Substitutions in a nanobody against mannan endo-1,4-beta-mannosidase

The target was an asterid mannan endo-1,4-beta-mannosidase, possibly a single domain of it.

Target sequence: MDILARVAIDVHYYNLFSSMFNSFTVEQHIEYVNSNRSAQLSEITTSNGPLTFVGEWVAALPVIDARKEEYYRKEDYQTFADAQLQVFNQATFGWAYWGLKTVNNYWNLEWMINNGYIKL

Starting nanobody, numbered sequentially like the target: QVQLQESGGGLVQAGGSLRLSCAASGRIIKPDGNGWYRQAPGKERELVATILVYDLTFYADSVRGRFTIARDNAKNTVYLQMNSLNPEDTAVYYCNADAWSRRTGGEVEYWGQGTQVTVSS

In silico complex, binder last:
Amino acid sequence: MDILARVAIDVHYYNLFSSMFNSFTVEQHIEYVNSNRSAQLSEITTSNGPLTFVGEWVAALPVIDARKEEYYRKEDYQTFADAQLQVFNQATFGWAYWGLKTVNNYWNLEWMINNGYIKL
Amino acid sequence: QVQLQESGGGLVQAGGSLRLSCAASGRIIKPDGNGWYRQAPGKERELVATILVYDLTFYADSVRGRFTIARDNAKNTVYLQMNSLNPEDTAVYYCNADAWSRRTGGEVEYWGQGTQVTVSS
């Protein structure tokens, strides 16, 4: 259908901004991506419907305790990013990382790639 | 628009069991997840259990094997079965629902008012 070929559903997926995500371990974040995000995206991606687009996402993880500056390992960010890439490749119109050149490193795709956190 | 109401709390002896219920009212939107949290006096609120779409469940280490979260979609109710209770489980228990909002493009949280669980020695 011509109209549907010119329309995309835009979704924004962040594992941030809720008590649930703030409480997850890295393994739970990855499991959520592989189960919930995969199911969410699959539900809207139909053969006869509009294209799907993950228009905002990041490989940032919640800050657990800003005073203690607890950091995840680099491997944690890498596996979280890889899981999201594998799932978001289901989107029929593609995806867009939210931020190419920002001051927050994990919101800065250029920095993430240059420093080996994300491999495209 | 969604309201959550906990019930089933109370006083129980150590080793006992309780079942908490969280009934949702208002217009039902499929939540991305439902959860139980608890807050003991002088402590921060902590996640106890969560149940996601397709019934994937997560538990805090302190309750694993003793607590079970379950959802009955026909009744719009989430349950927390709490077995082998000990005094350290004493807390106010809150239920929660996370749902995606088309209006804001993000997650919206809904919380109950809490129910007290007291486990005596």

Every structure and outcome here reflects a computational prediction of the interface rather than a laboratory measurement.

In the first step, the binder bearing Phe58Asn was predicted to engage the target far less tightly than the starting template. Phe58, in CDR2, had rested against the target's Phe24, Gln28 and Glu31. With asparagine the binder could not be placed reliably, so no new contacts could be read. A small amide probably could not replace the ring's broad surface, and Phe58 stayed.

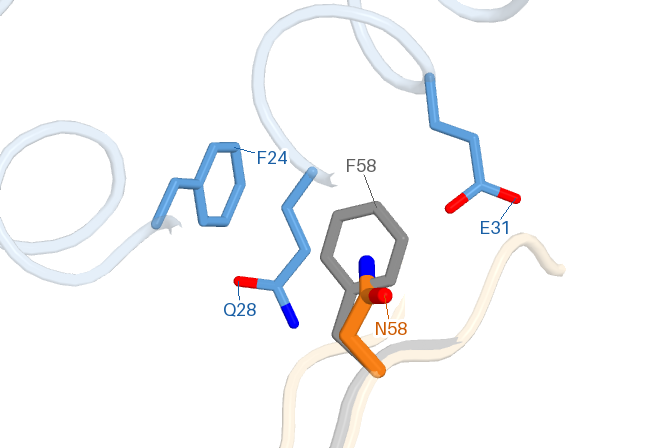
Phe58Asn, laid onto the earlier design's pose near target Phe24, Gln28 and Glu31, with the old side chain gray, the new one orange and target residues blue. Only one of the repeated predictions is pictured each time, with dashes for its possible hydrogen bonds; the text follows the consensus of the predictions, so the two can differ.

Incorporating Asp98Leu in CDR3 was expected to boost affinity. The aspartate had hydrogen-bonded to the target's Ser18 and touched Met20. Leucine gave up that bond but nestled among Met20, Phe21 and Tyr32, a hydrophobic patch that likely suited it better than a charged group. In CDR2, Thr50 and Val53 gained contacts while Leu52 and Leu56 lost some. This design became the template.

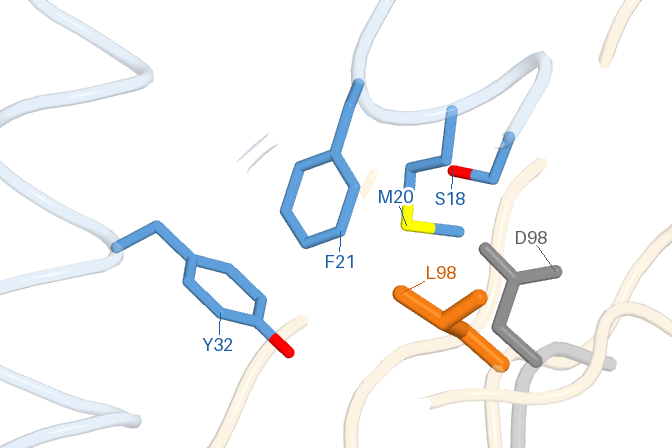
Asp98Leu with target Ser18, Met20, Phe21 and Tyr32.

Gly33Ala, in CDR1, greatly improved predicted binding. Glycine had only grazed the target's Met20, whereas alanine's methyl group sat against it. The binder's framework Tyr37 also gained packing and a hydrogen bond with target Ser23, although Tyr54 and Phe58 lost some contact. The methyl may have filled a gap beside the methionine and steadied the loop. The substitution was carried forward.

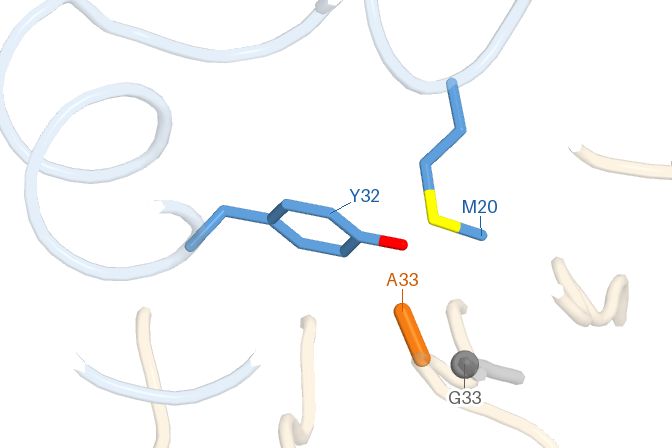
Gly33Ala with target Met20 and Tyr32.

The modelled affinity conferred by Asp32Gly roughly equalled that of the template. Removing this CDR1 side chain cost a contact with the target's Tyr32 and a hydrogen bond to Gln40. The backbone bond to Asn36 survived, and the binder's Val53 added another to the same residue. The side chain appeared dispensable, but the template was unchanged.

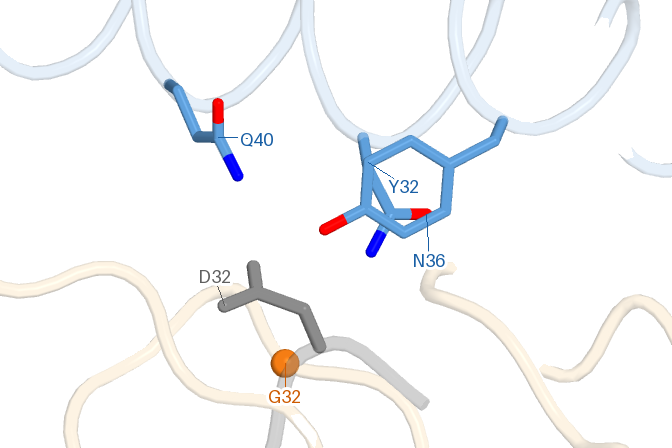
Asp32Gly with target Tyr32, Asn36 and Gln40.

The binder bearing Arg102Lys + Glu107Asp, both in CDR3, was predicted to hold the target about as tightly as the template. Lys102 formed a salt bridge with the target's Glu43, where arginine had found no steady partner. The shorter Asp107 kept glutamate's contact with Phe21 and salt bridge with Arg37 but lost its hydrogen bond to Tyr32. The changes may have cancelled or each mattered little, and neither was kept.

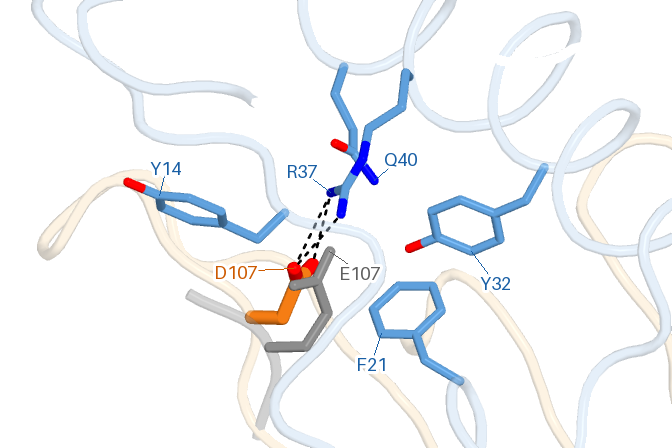
Glu107Asp with target Tyr14, Phe21, Tyr32, Arg37 and Gln40.

Incorporating Asn96Ser at the base of CDR3 was not expected to alter affinity appreciably. Both side chains merely brushed the target's Met20. The binder's Glu109 gained contact with that methionine as Ala33 lost it, and Tyr37 lost hydrogen bonds to target Ser19 and Ser23. The contacts did not explain why those losses cost so little. Asn96 remained.

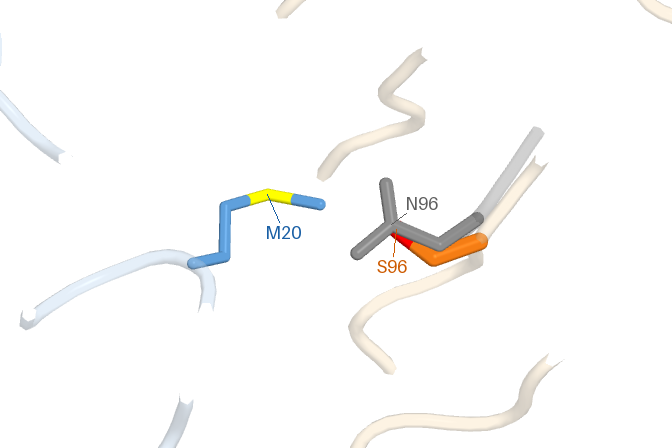
Asn96Ser with target Met20.

Phe58Leu weakened predicted binding and was set aside. In this template the phenylalanine lay across the target's Glu27, Gln28 and Glu31, but leucine reached only Gln28. The binder's Tyr37 also came away from target Ser23. Hydrophobicity alone seemed insufficient here, perhaps because a branched side chain fitted the helix surface less well than a flat ring.

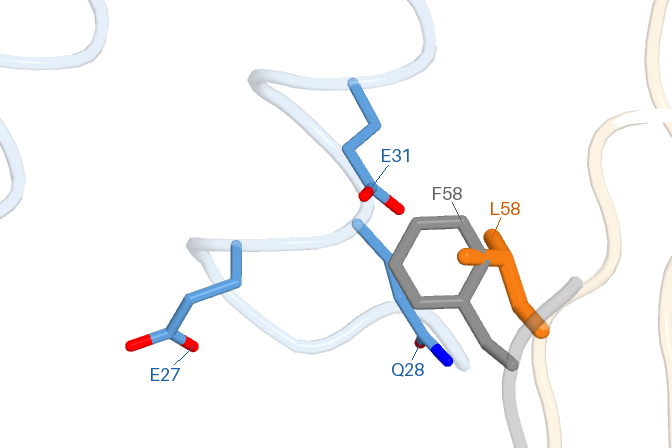
Phe58Leu with target Glu27, Gln28 and Glu31.

The computed affinity conferred by Asn34Leu + Asn96Val about matched the template's. Leu34, in CDR1, stayed at the fringe of the target's Met20, as asparagine had, while Val96 made fuller contact with it. More nonpolar surface from these positions apparently added little to what Ala33 and Leu98 already supplied. The pair was not adopted.

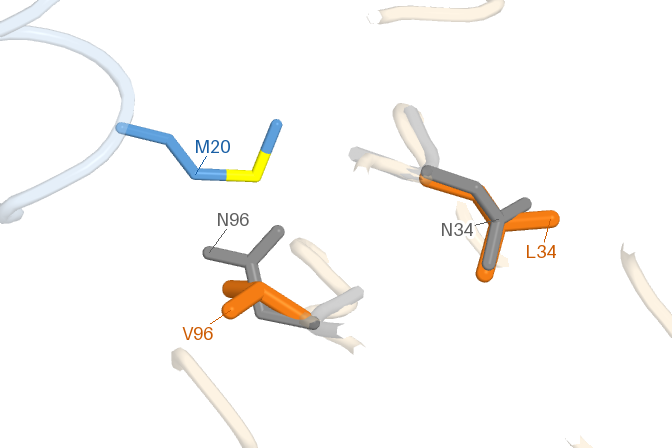
Asn34Leu + Asn96Val with target Met20.

The binder bearing Phe58His was modelled as engaging the target about as tightly as the template. Like leucine, histidine lost the contacts with target Glu27 and Glu31, but it both leaned on Gln28 and hydrogen-bonded to it. Taken with the asparagine and leucine results, this suggested that the site preferred a flat ring, with the new bond perhaps compensating for a smaller one. Phe58 was retained.

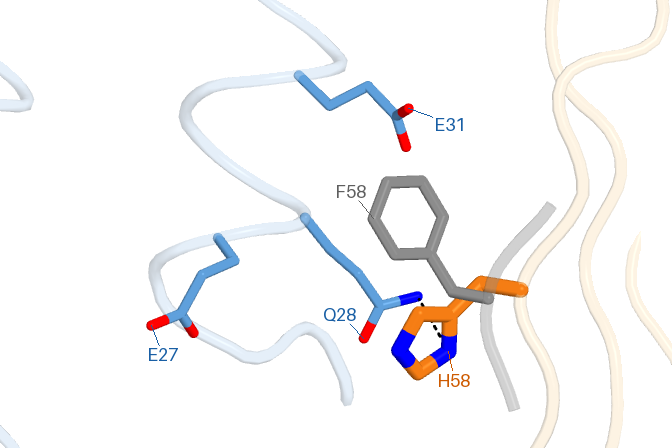
Phe58His with target Glu27, Gln28 and Glu31.

Incorporating Arg102Val was expected to leave affinity essentially unchanged. Neither residue made a lasting contact with the target, which probably explained why the charge and length could go without penalty. The template kept its arginine.

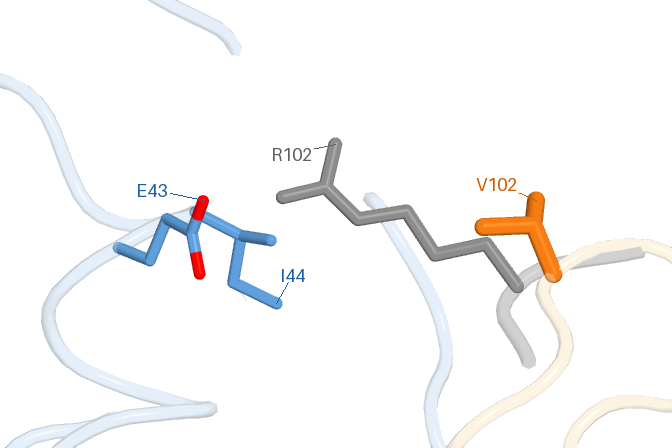
Arg102Val with target Glu43 and Ile44.

Glu107Met reduced predicted binding. Glutamate had lain against the target's Phe21, hydrogen-bonded to Tyr32 and paired with Arg37. Methionine, similar in size but uncharged, only skimmed Tyr32 and Arg37, and new hydrogen bonds from the binder's Asp32 to target Tyr32 and Asn36 did not make up the difference. Since aspartate had been tolerated alongside Arg102Lys, the negative charge looked like the important feature. Glu107 stayed.

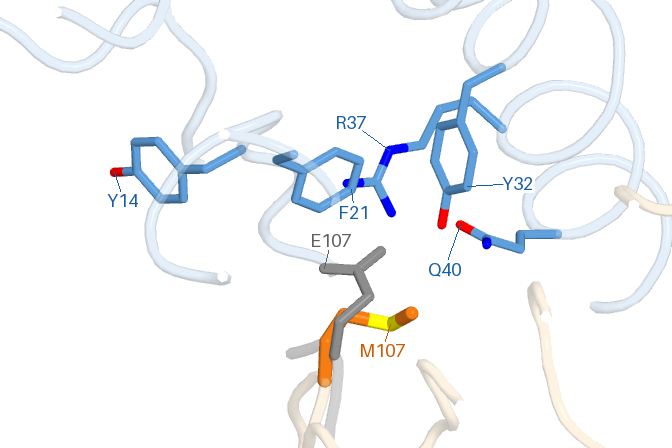
Glu107Met with target Tyr14, Phe21, Tyr32, Arg37 and Gln40.

The predicted affinity conferred by Leu56Lys + Trp100Tyr exceeded that of the template. In CDR2, leucine had hardly reached the target's Glu31 and Ser35, whereas lysine lay along Glu31 and formed a salt bridge with it. In CDR3, tryptophan had contacted target Val11 and Tyr13. Tyrosine kept Tyr13, settled against His12 and hydrogen-bonded to its backbone, while the binder's Arg102 took up the contact with Val11. Either new polar interaction could have helped, but neither substitution was tried alone. Both entered the template.

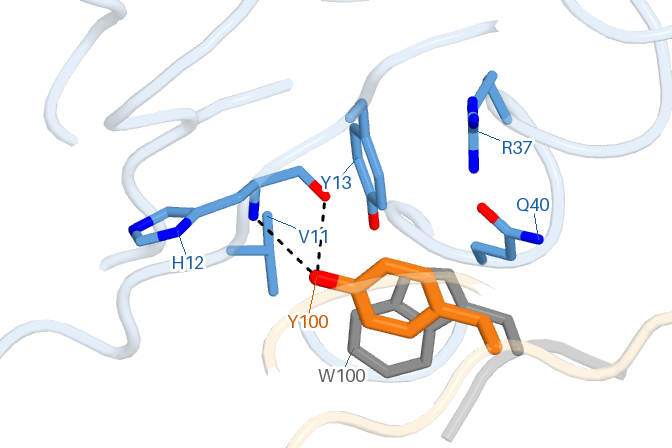
Trp100Tyr with target Val11, His12, Tyr13, Arg37 and Gln40.

The binder bearing Glu107Asp by itself was predicted to engage the target about as tightly as the new template. Aspartate again held the target's Phe21 and Arg37 without bonding to Tyr32, and the binder's Arg102 slipped off Val11. This supported the inference that the salt bridge mattered more than the hydrogen bond. The template was unchanged.

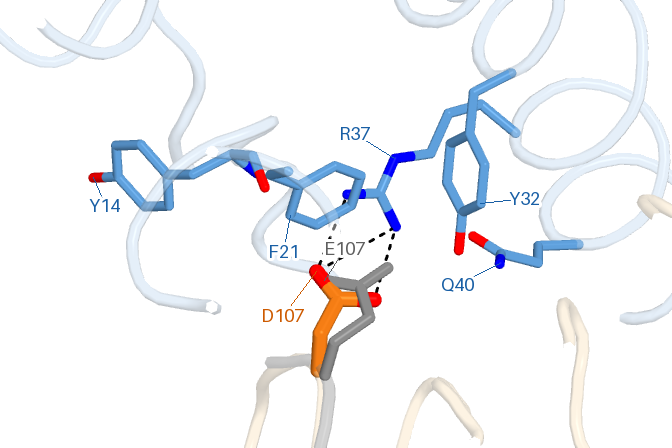
Glu107Asp with target Tyr14, Phe21, Tyr32, Arg37 and Gln40.

Incorporating Gly105Arg in CDR3 was not expected to shift affinity much. Glycine had scarcely met the target's His12, while arginine rested on it and formed a salt bridge with Asp10. However, the binder's Tyr100 lost its packing against His12, and Arg102 left Val11. The arginine seemed to trade one set of contacts for another and was not kept.

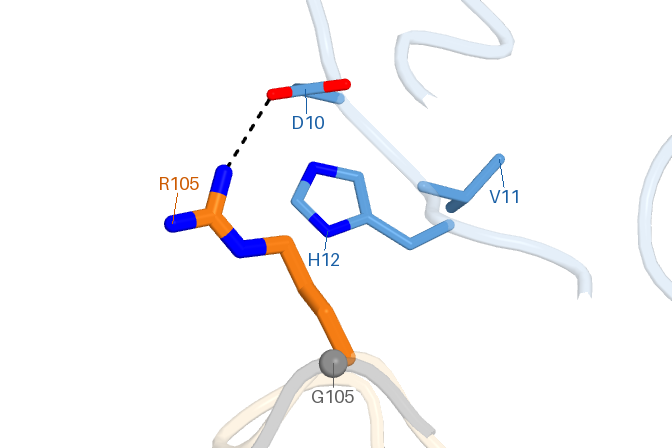
Gly105Arg with target Asp10, Val11 and His12.

Gly105Arg + Glu107Asp had no clear effect on predicted binding. Each behaved as it had alone, with Arg105 reaching the target's Asp10 and His12, and Asp107 holding Phe21 and Arg37. The same packing by the binder's Tyr100 and Arg102 was lost, while Asp32 moved against target Gln40. With no sign of cooperation between the two, the template stood.

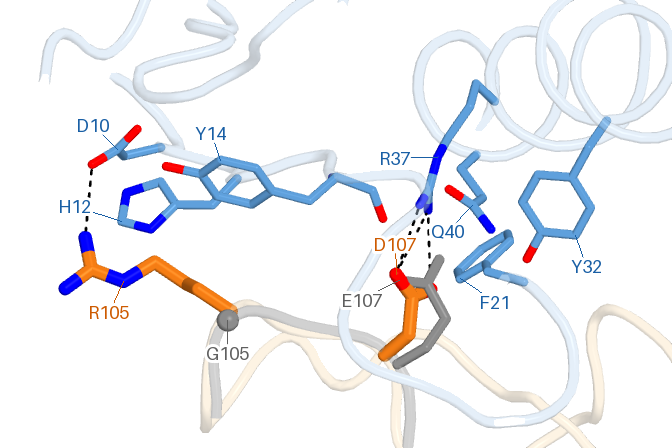
Gly105Arg + Glu107Asp with target Asp10, His12, Phe21, Tyr32 and Arg37.

The modelled affinity conferred by Val53Ala, in CDR2, was about equal to the template's. Alanine preserved valine's contacts with the target's Ser35 and Asn36 and added a backbone hydrogen bond to Asn36, while the binder's Glu109 gained a bond to Ser19. A small side chain appeared sufficient against this polar stretch of helix, but Val53 remained.

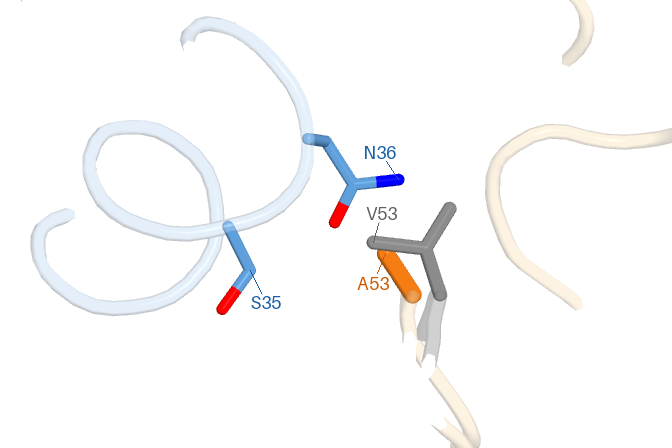
Val53Ala with target Ser35 and Asn36.

The binder bearing Asp32Glu was predicted to bind about as tightly as the template. The longer acid kept the bonds to the target's Asn36 and Gln40 and lay against Gln40 instead of Tyr32. The binder's Tyr37 lost its bond to the backbone of target Met20. As with glycine, the side chain at this position seemed to matter little, and the substitution was not adopted.

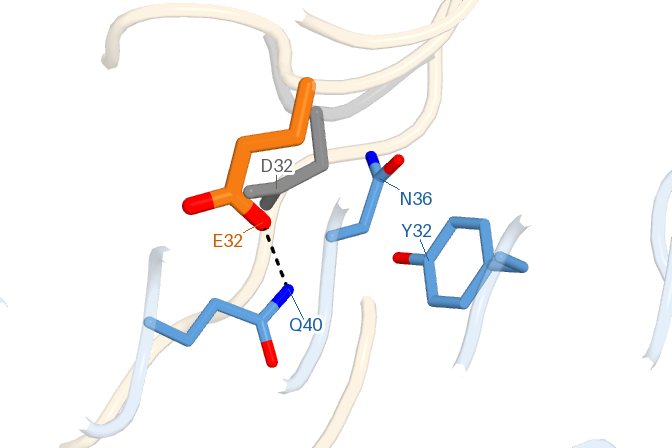
Asp32Glu with target Tyr32, Asn36 and Gln40.

The best design overall carried Gly33Ala + Leu56Lys + Asp98Leu + Trp100Tyr. It was predicted to bind far better than the starting nanobody, with a confidently modelled interface.

Final sequence: QVQLQESGGGLVQAGGSLRLSCAASGRIIKPDANGWYRQAPGKERELVATILVYDKTFYADSVRGRFTIARDNAKNTVYLQMNSLNPEDTAVYYCNALAYSRRTGGEVEYWGQGTQVTVSS

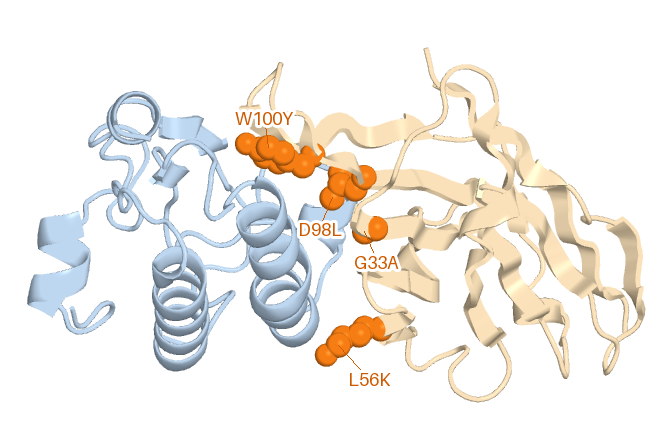
The whole final complex, with the target pale blue, the binder pale orange and the side chains that differ from the start as orange spheres.

The predictions favored nonpolar cover for the target's Met20 and Phe21, supplied by alanine at binder position 33 and leucine at 98. They also favored a flat ring at 58 against target Gln28, either phenylalanine or histidine, and an acid of either length at 107 facing target Arg37. Lysine at 56 beside target Glu31 and tyrosine at 100 beside His12 and Tyr13 were favored as a pair. The binder's Tyr37 and Glu109 hydrogen-bonded to the target's backbone at Ser19 and Met20, but neither was varied, so their importance remained untested.

The choices to avoid, on these predictions, were asparagine or leucine at binder position 58, methionine in place of the acid at 107, and a return to glycine at 33 or aspartate at 98. Positions 32, 34, 53, 96, 102 and 105 tolerated the substitutions tried without benefit, and added salt bridges to the target's Asp10 or Glu43 brought no net gain in predicted affinity.